Side-chain changes in an antibody Fv against a glyoxalase-like protein

The target was a glyoxalase-like domain-containing protein from Mycobacteriales: MAGISARRVVVALDCPNARELAEFYASMLGWRIHDGENPDWVDVLPPEGESGALALACQTVPDFRAPTWPDGPVPTQVHLDFHVNSIADAEPTVLAAVARRHDHQPSQDGRFVVYLDPVGHPFCLCEE

The starting Fv, with heavy and light chains each numbered sequentially: VH: QVQLQESGPGLVKPSETLSLTCSISGVSSSNYFVSWIRQSPGKGLEWIGYIYTTGIAFYNPSLKSRLTISVDTSKNQFSLKITSVTAADTAVYYCASSELYYGQQIEYWGQGTPVTVSS VL: EIVLTQSPATLSVSPGGRASLSCRASQSVLFFLSWYQQKPGQAPRLVIYGTSNRATDISPRFSGSRSGTDFNLTISRMQSGDFAVYFCQQVFRGTATFGQGTKLEIK

The two are predicted to dock like this:
Amino acid sequence: MAGISARRVVVALDCPNARELAEFYASMLGWRIHDGENPDWVDVLPPEGESGALALACQTVPDFRAPTWPDGPVPTQVHLDFHVNSIADAEPTVLAAVARRHDHQPSQDGRFVVYLDPVGHPFCLCEE
Amino acid sequence: QVQLQESGPGLVKPSETLSLTCSISGVSSSNYFVSWIRQSPGKGLEWIGYIYTTGIAFYNPSLKSRLTISVDTSKNQFSLKITSVTAADTAVYYCASSELYYGQQIEYWGQGTPVTVSS
Amino acid sequence: EIVLTQSPATLSVSPGGRASLSCRASQSVLFFLSWYQQKPGQAPRLVIYGTSNRATDISPRFSGSRSGTDFNLTISRMQSGDFAVYFCQQVFRGTATFGQGTKLEIK
Repeated sequence: MAGISARRVVVALDCPNARELAEFYASMLGWRIHDGENPDWVDVLPPEGESGALALACQTVPDFRAPTWPDGPVPTQVHLDFHVNSIADAEPTVLAAVARRHDHQPSQDGRFVVYLDPVGHPFCLCEE
Repeated sequence: QVQLQESGPGLVKPSETLSLTCSISGVSSSNYFVSWIRQSPGKGLEWIGYIYTTGIAFYNPSLKSRLTISVDTSKNQFSLKITSVTAADTAVYYCASSELYYGQQIEYWGQGTPVTVSS
Repeated sequence: EIVLTQSPATLSVSPGGRASLSCRASQSVLFFLSWYQQKPGQAPRLVIYGTSNRATDISPRFSGSRSGTDFNLTISRMQSGDFAVYFCQQVFRGTATFGQGTKLEIK
């Protein structure tokens, strides 16, 4: 059964300032920033020479409101999971990139940890 | 409503260890950090290091070989030790923290505690 | 090591005037730069974080901006409570360093 032939999937994150949030993800991941002609859209691409179908982007939206999770009026609908070899080894880099550990941690055995990016999007580090 | 208070001896002899404690209250988050900063006459503000409640710490490289920063989360107490002190360690010492989304920006400061290194 | 260089060292401004304070980073700190105000005998107070965001209860007369590694704090319509020492601070890649300060004094 065939699907569409997509050359790339881009996950776009809404935020107050596209460049600033893109700089966070580029710093945390060691990825590259690509600026186009629209300053309200900034791509975050994997390192040059690495193949991959996934990229991130940050989009400036007016009246941005951070998701609330696990409860509240702005439910999160989509989030990012980053699979790493060791959360303990990765966490100092995540914090140094100016992310924040979330107060609510549903994993009882530490198999994943929830963080907040600088504008309040939750994301996870997960161990394989 | 977050409050921080430094405590410890105000006078330390050269070559000995400076030891300070910071008590913090009123923090709504269980995941926060405490930063240690000092201010000496004529040198301005110098960050010493910061530590999260998880124990993850970041240190000023110029001080790192003499530093210990630790946390006791059951007491909301943070400790700073600087070994082998000299007159250059004379300063007002602050502990500080934040509840901002943007990581390590310092929102709340203690009142500061003066420490003099003198024989 | 990231060095923050503030200029001028001292700035004299008449009440009601406008002040512009500069902070230059020796290498990129992205937007992770904050400004603090310190009055004699007091701990510093956060004024601006993340380049341009005002801290709680800070007057709109305070604004921050960035051009590359050059950052500015602007204070319009200076009031008596604004005369103080101002420090910039970066918090990028697990470091946190301060500029040496700019004294803003009444002319």

All structures and effects on binding were computed predictions, not measurements.

The first variant carried heavy Thr54Asn in CDR-H2, where threonine had rested against target Arg101. The change was predicted to be beneficial, and this variant became the baseline. Asn54 exchanged that contact for a hydrogen bond to Glu91, on a target helix. Its amide reaches farther than the threonine hydroxyl, which probably made it a better donor for this carboxylate.

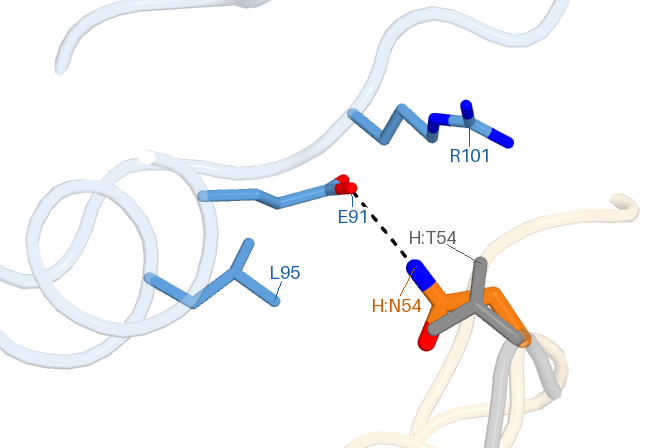
Heavy Thr54Asn with target Glu91, Leu95 and Arg101, showing the old side chain in gray, the new one in orange and target residues in blue. Only one of the repeated predictions is pictured each time, with dashes for its possible hydrogen bonds; the discussion ignores those that don't recur across predictions.

Next, heavy Asn31Arg in CDR-H1 was paired with heavy Leu100Tyr in CDR-H3. Asn31 had lain against target Arg101 and hydrogen-bonded to Asp103 and the His102 backbone, while the Leu100 backbone had bonded to target Arg100. The pair was predicted to be strongly deleterious and was dropped. No reliable binding pose emerged. A long arginine may have been unable to reproduce asparagine's close bonds to this loop, although the bulkier tyrosine could also have been responsible.

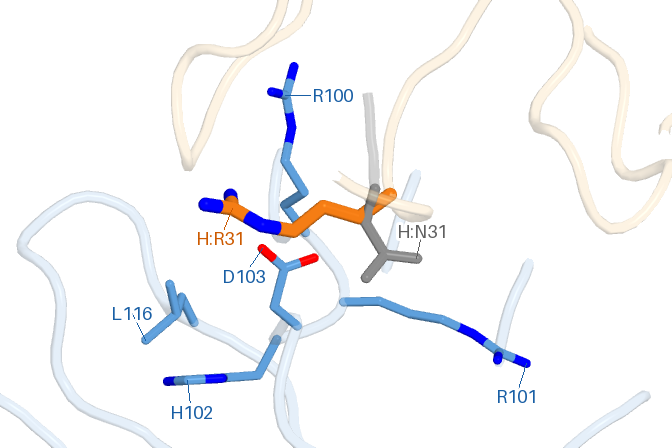
Heavy Asn31Arg with target Arg100, Arg101, His102, Asp103 and Leu116.

Heavy Ile56Trp altered a CDR-H2 residue that had sat against Glu91, Pro92 and Leu95 on the target helix. The predicted effect was severely deleterious, so isoleucine stayed. The Fv could not be placed with confidence, perhaps because the indole was too large for a site that fitted a compact aliphatic group.

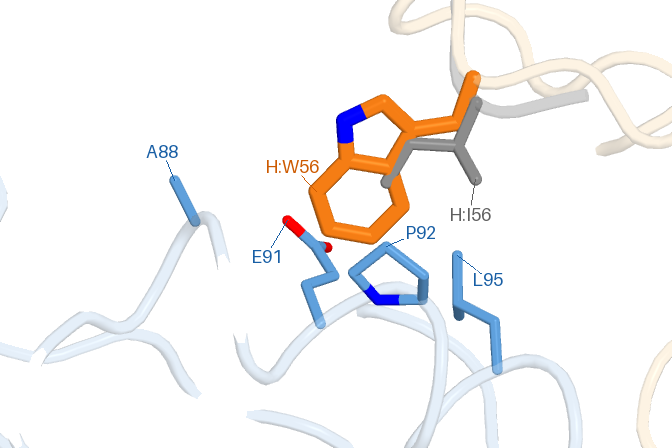
Heavy Ile56Trp, overlaid on the baseline pose, with target Ala88, Glu91, Pro92 and Leu95.

Heavy Ile56His replaced the same helix-facing isoleucine with a smaller, more polar ring than tryptophan's. It too was predicted to be highly deleterious and was discarded, with its pose left uncertain. Together, the two variants suggested that the surface around target Pro92 and Leu95 preferred a branched, nonpolar side chain to a flat ring.

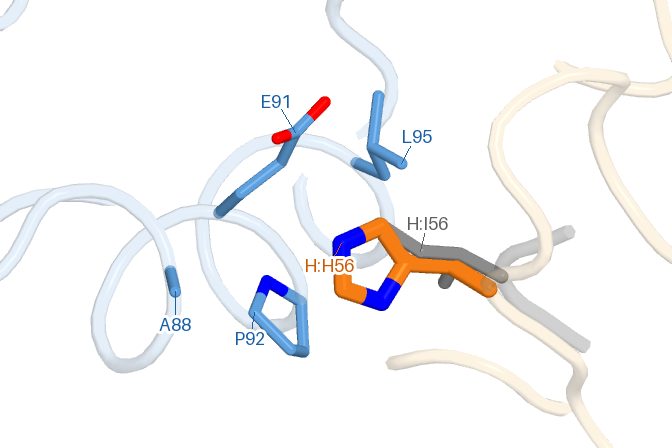
Heavy Ile56His with target Ala88, Glu91, Pro92 and Leu95.

In CDR-L1, light Phe31Met replaced a ring that had contacted target Glu20 and Glu23. The change came out neutral in the prediction, and the baseline kept phenylalanine. Met31 touched both glutamates and added a backbone hydrogen bond to Glu23. A flexible hydrophobic chain apparently covered this helical surface about as well as the ring, and the added bond brought no clear gain.

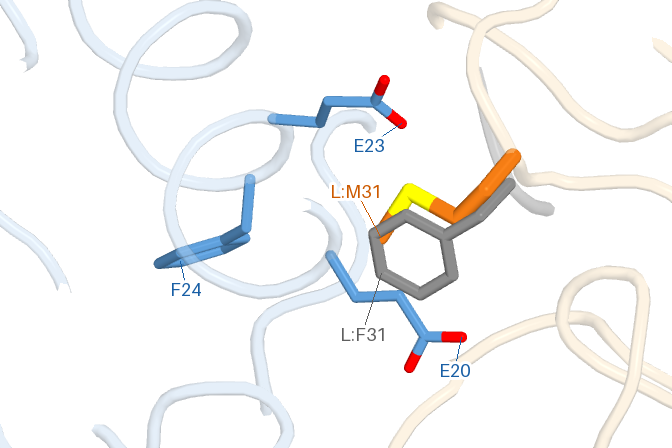
Light Phe31Met with target Glu20, Glu23 and Phe24.

Heavy Ser30Gly and heavy Tyr102His were made together. Ser30, in CDR-H1, had hydrogen-bonded to target Asp103 through both backbone and side chain, and Tyr102, in CDR-H3, had leaned on target Pro118. A large deleterious effect was predicted, and neither change was kept. The modelled complex was too uncertain to read. Glycine removed a hydroxyl and may have loosened its loop, while histidine offered less surface to the proline. Either could have mattered.

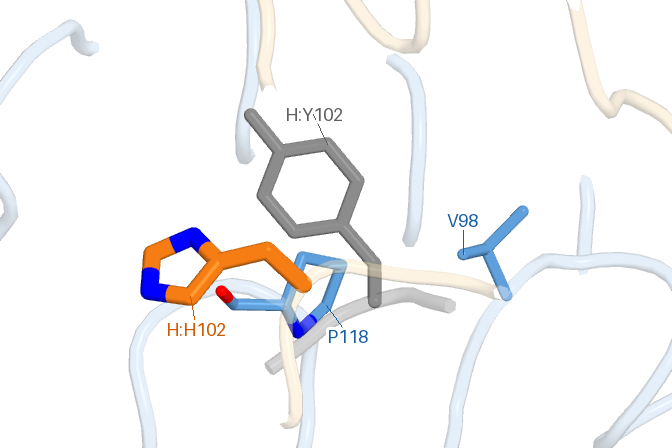
Heavy Tyr102His with target Val98 and Pro118.

Another variant combined the reversion heavy Asn54Thr with light Val91Thr in CDR-L3. Asn54 had supplied the bond to target Glu91, whereas light Val91 had only grazed target Val98. The combination was predicted to be strongly deleterious and was set aside. It gave no dependable pose. The reversion alone would merely have restored the starting design, so Val91Thr probably contributed, perhaps by putting a hydroxyl in a nonpolar spot.

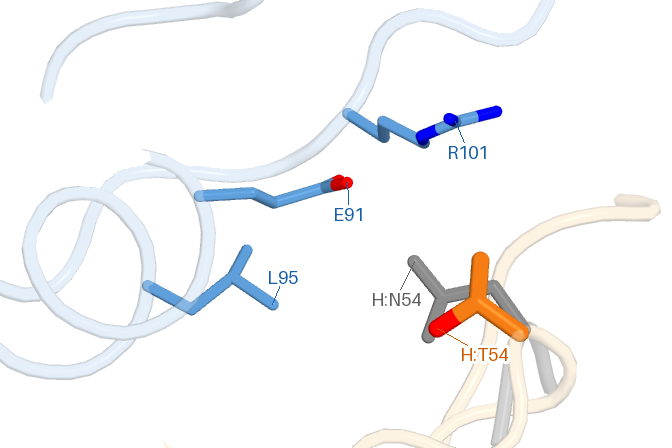
Heavy Asn54Thr with target Glu91, Leu95 and Arg101.

Heavy Tyr101Gln changed a CDR-H3 ring that had lain across target Pro118, Val119 and Gly120. This was predicted to be beneficial, and it joined Asn54 in the baseline. Gln101 made only glancing contact with target Arg100, Val119 and Gly120, so the contacts did not explain the gain. A slimmer polar side chain may have eased crowding in the loop.

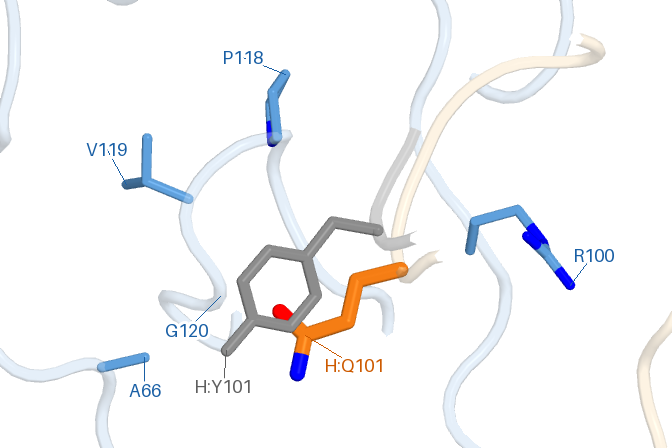
Heavy Tyr101Gln with target Ala66, Arg100, Pro118, Val119 and Gly120.

Light Phe32Asn followed, at a CDR-L1 position that had covered target Val98. Predicted to be severely deleterious, it was not carried forward. Its contacts could not be assigned reliably, but a short polar amide would plausibly make a poor cover for a hydrophobic valine.

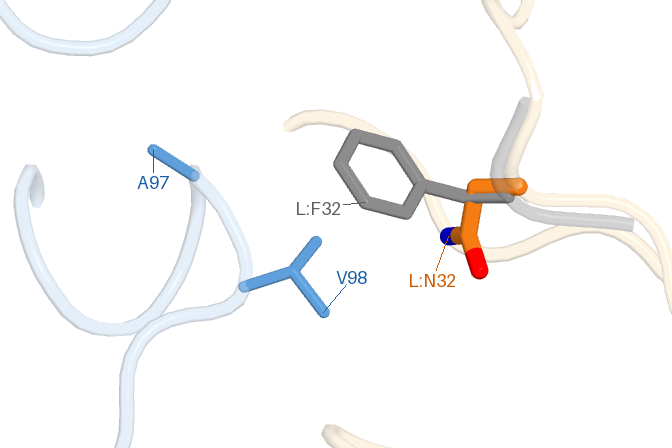
Light Phe32Asn, overlaid on the baseline pose, with target Ala97 and Val98.

Within CDR-L3, light Phe92Leu was combined with light Gly94Leu. Phe92 had rested on target Ser27, and Gly94 had just brushed target Ala96. The baseline stood, as the prediction was highly deleterious. No convincing complex was obtained. Loss of the aromatic face, added bulk at the glycine or reduced backbone freedom could each have been the cause.

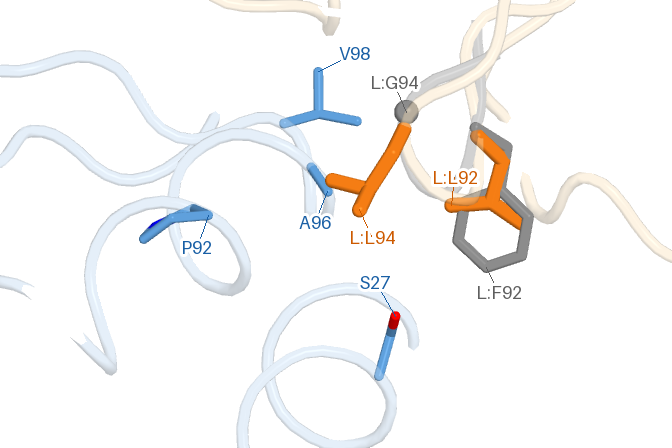
Light Phe92Leu and Gly94Leu, overlaid on the baseline pose, with target Ser27, Pro92, Ala96 and Val98.

Heavy Tyr32Asn in CDR-H1 came with heavy Tyr52Phe in CDR-H2. Tyr32 had scarcely reached target Arg100, and Tyr52 had pressed against target Leu95. The pair was predicted to be strongly beneficial, and both changes entered the baseline. Asn32 and Phe52 kept much the same contacts, but CDR-H3 gained new ones. Heavy Gln101 hydrogen-bonded to target Asp103, heavy Tyr102 met target Ala66, and heavy Gln104 settled against target Val98. Less bulk at position 32 may have let CDR-H3 shift, and a ring without a hydroxyl may have suited the leucine better. Neither change was tested alone, so the credit could not be divided.

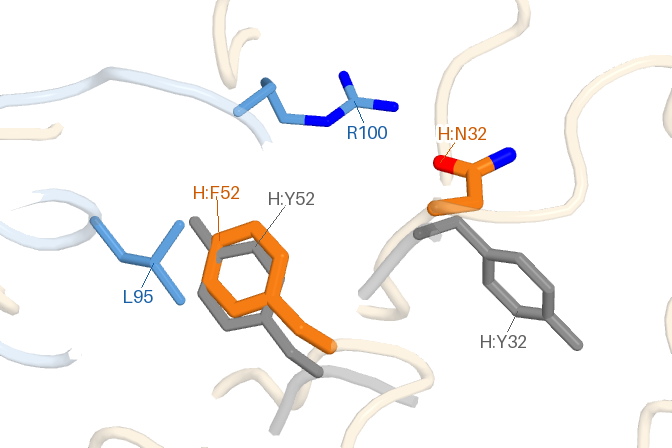
Heavy Tyr32Asn and Tyr52Phe with target Leu95 and Arg100.

Heavy Ser29Asn replaced a CDR-H1 serine that had hydrogen-bonded to target Asp103. The predicted effect was neutral, and serine was retained. Asn29 touched Asp103 without the bond. That bond was possibly dispensable because heavy Ser30, Asn31 and Gln101 also engaged the aspartate in the baseline.

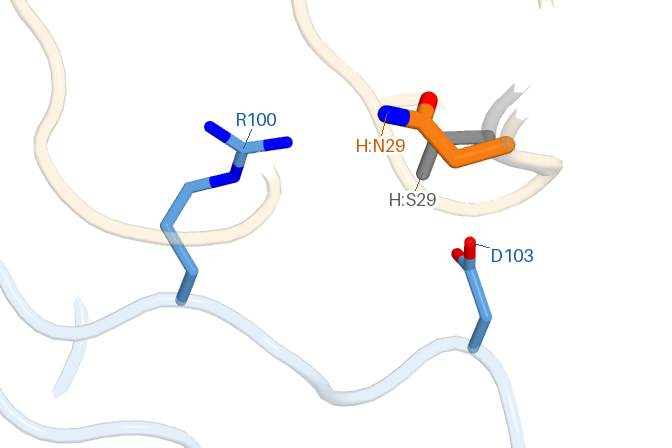
Heavy Ser29Asn with target Arg100 and Asp103.

Light Phe32Ile changed the ring that by then contacted both target Val98 and Pro118. It was predicted to be deleterious by a wide margin and was dropped. Its placement on the target was unresolved. Since isoleucine and asparagine both fared poorly here, hydrophobicity alone seemed insufficient, and the ring's reach and flat shape probably mattered.

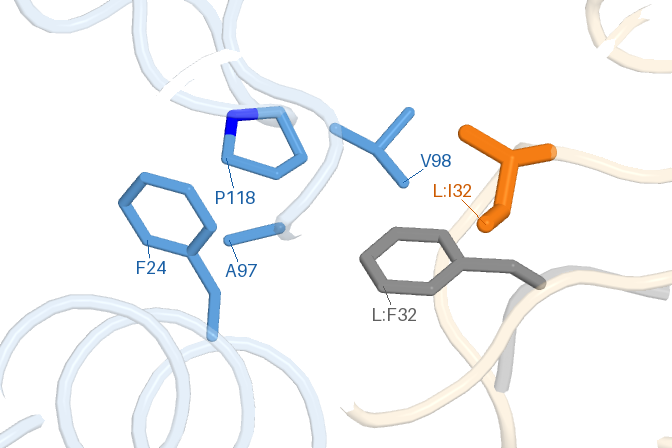
Light Phe32Ile with target Phe24, Ala97, Val98 and Pro118.

Heavy Gly103Met added a side chain in CDR-H3 where the glycine backbone had hydrogen-bonded to target Arg100. The prediction was strongly deleterious, and glycine remained. No trustworthy pose was found. Methionine may have obstructed the close backbone approach or disfavored a loop shape accessible to glycine.

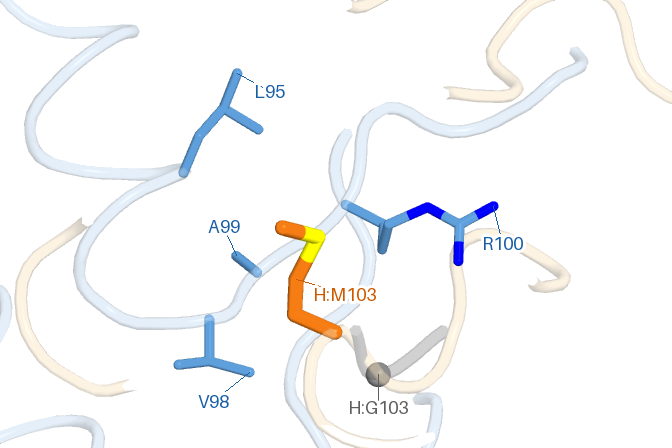
Heavy Gly103Met, overlaid on the baseline pose, with target Leu95, Val98, Ala99 and Arg100.

The best design overall carried heavy Tyr32Asn, Tyr52Phe, Thr54Asn and Tyr101Gln, with the light chain unchanged. It was predicted to be far better than the start, and its interface was modelled with confidence.

Its sequence was: VH: QVQLQESGPGLVKPSETLSLTCSISGVSSSNNFVSWIRQSPGKGLEWIGYIFTNGIAFYNPSLKSRLTISVDTSKNQFSLKITSVTAADTAVYYCASSELQYGQQIEYWGQGTPVTVSS VL: EIVLTQSPATLSVSPGGRASLSCRASQSVLFFLSWYQQKPGQAPRLVIYGTSNRATDISPRFSGSRSGTDFNLTISRMQSGDFAVYFCQQVFRGTATFGQGTKLEIK

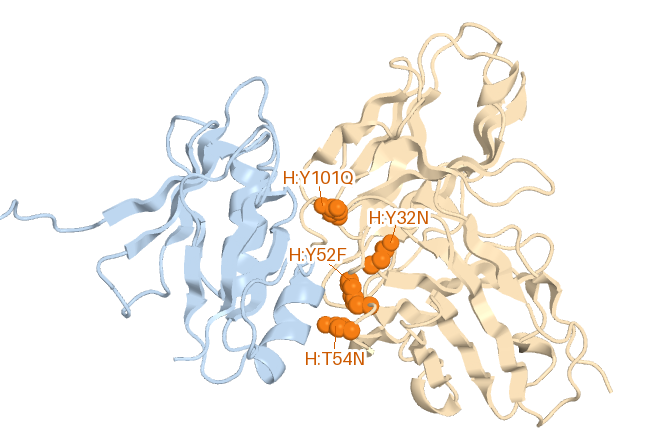
The whole final complex, with the target in pale blue, the binder in pale orange and side chains that differ from the start as orange spheres.

Overall, the predictions favored nonpolar packing on the target helix at Pro92, Leu95 and Ala96, supplied by heavy Phe52, Ile56 and Phe58, with heavy Asn54 as a hydrogen-bond donor to target Glu91. Along the target loop from Arg100 to Asp103, they favored polar partners at heavy Ser30, Asn31 and Gln101 and backbone bonds from heavy Leu100 and Gly103. Around target Val98 and Pro118, they favored the aromatic rings of light Phe32 and heavy Tyr102. The evidence was most direct for heavy positions 54, 56, 101 and 103 and light position 32, which were changed singly. The other preferences, including the smaller Asn at heavy position 32, rested on paired changes or contacts alone.

Heavy position 29 and light position 31 each tolerated a replacement of similar polarity. The predictions argued against tryptophan or histidine at heavy position 56, bulk at heavy position 103 and loss of the ring at light position 32. Less specifically, they also argued against disturbing light Val91, Phe92 and Gly94 in CDR-L3.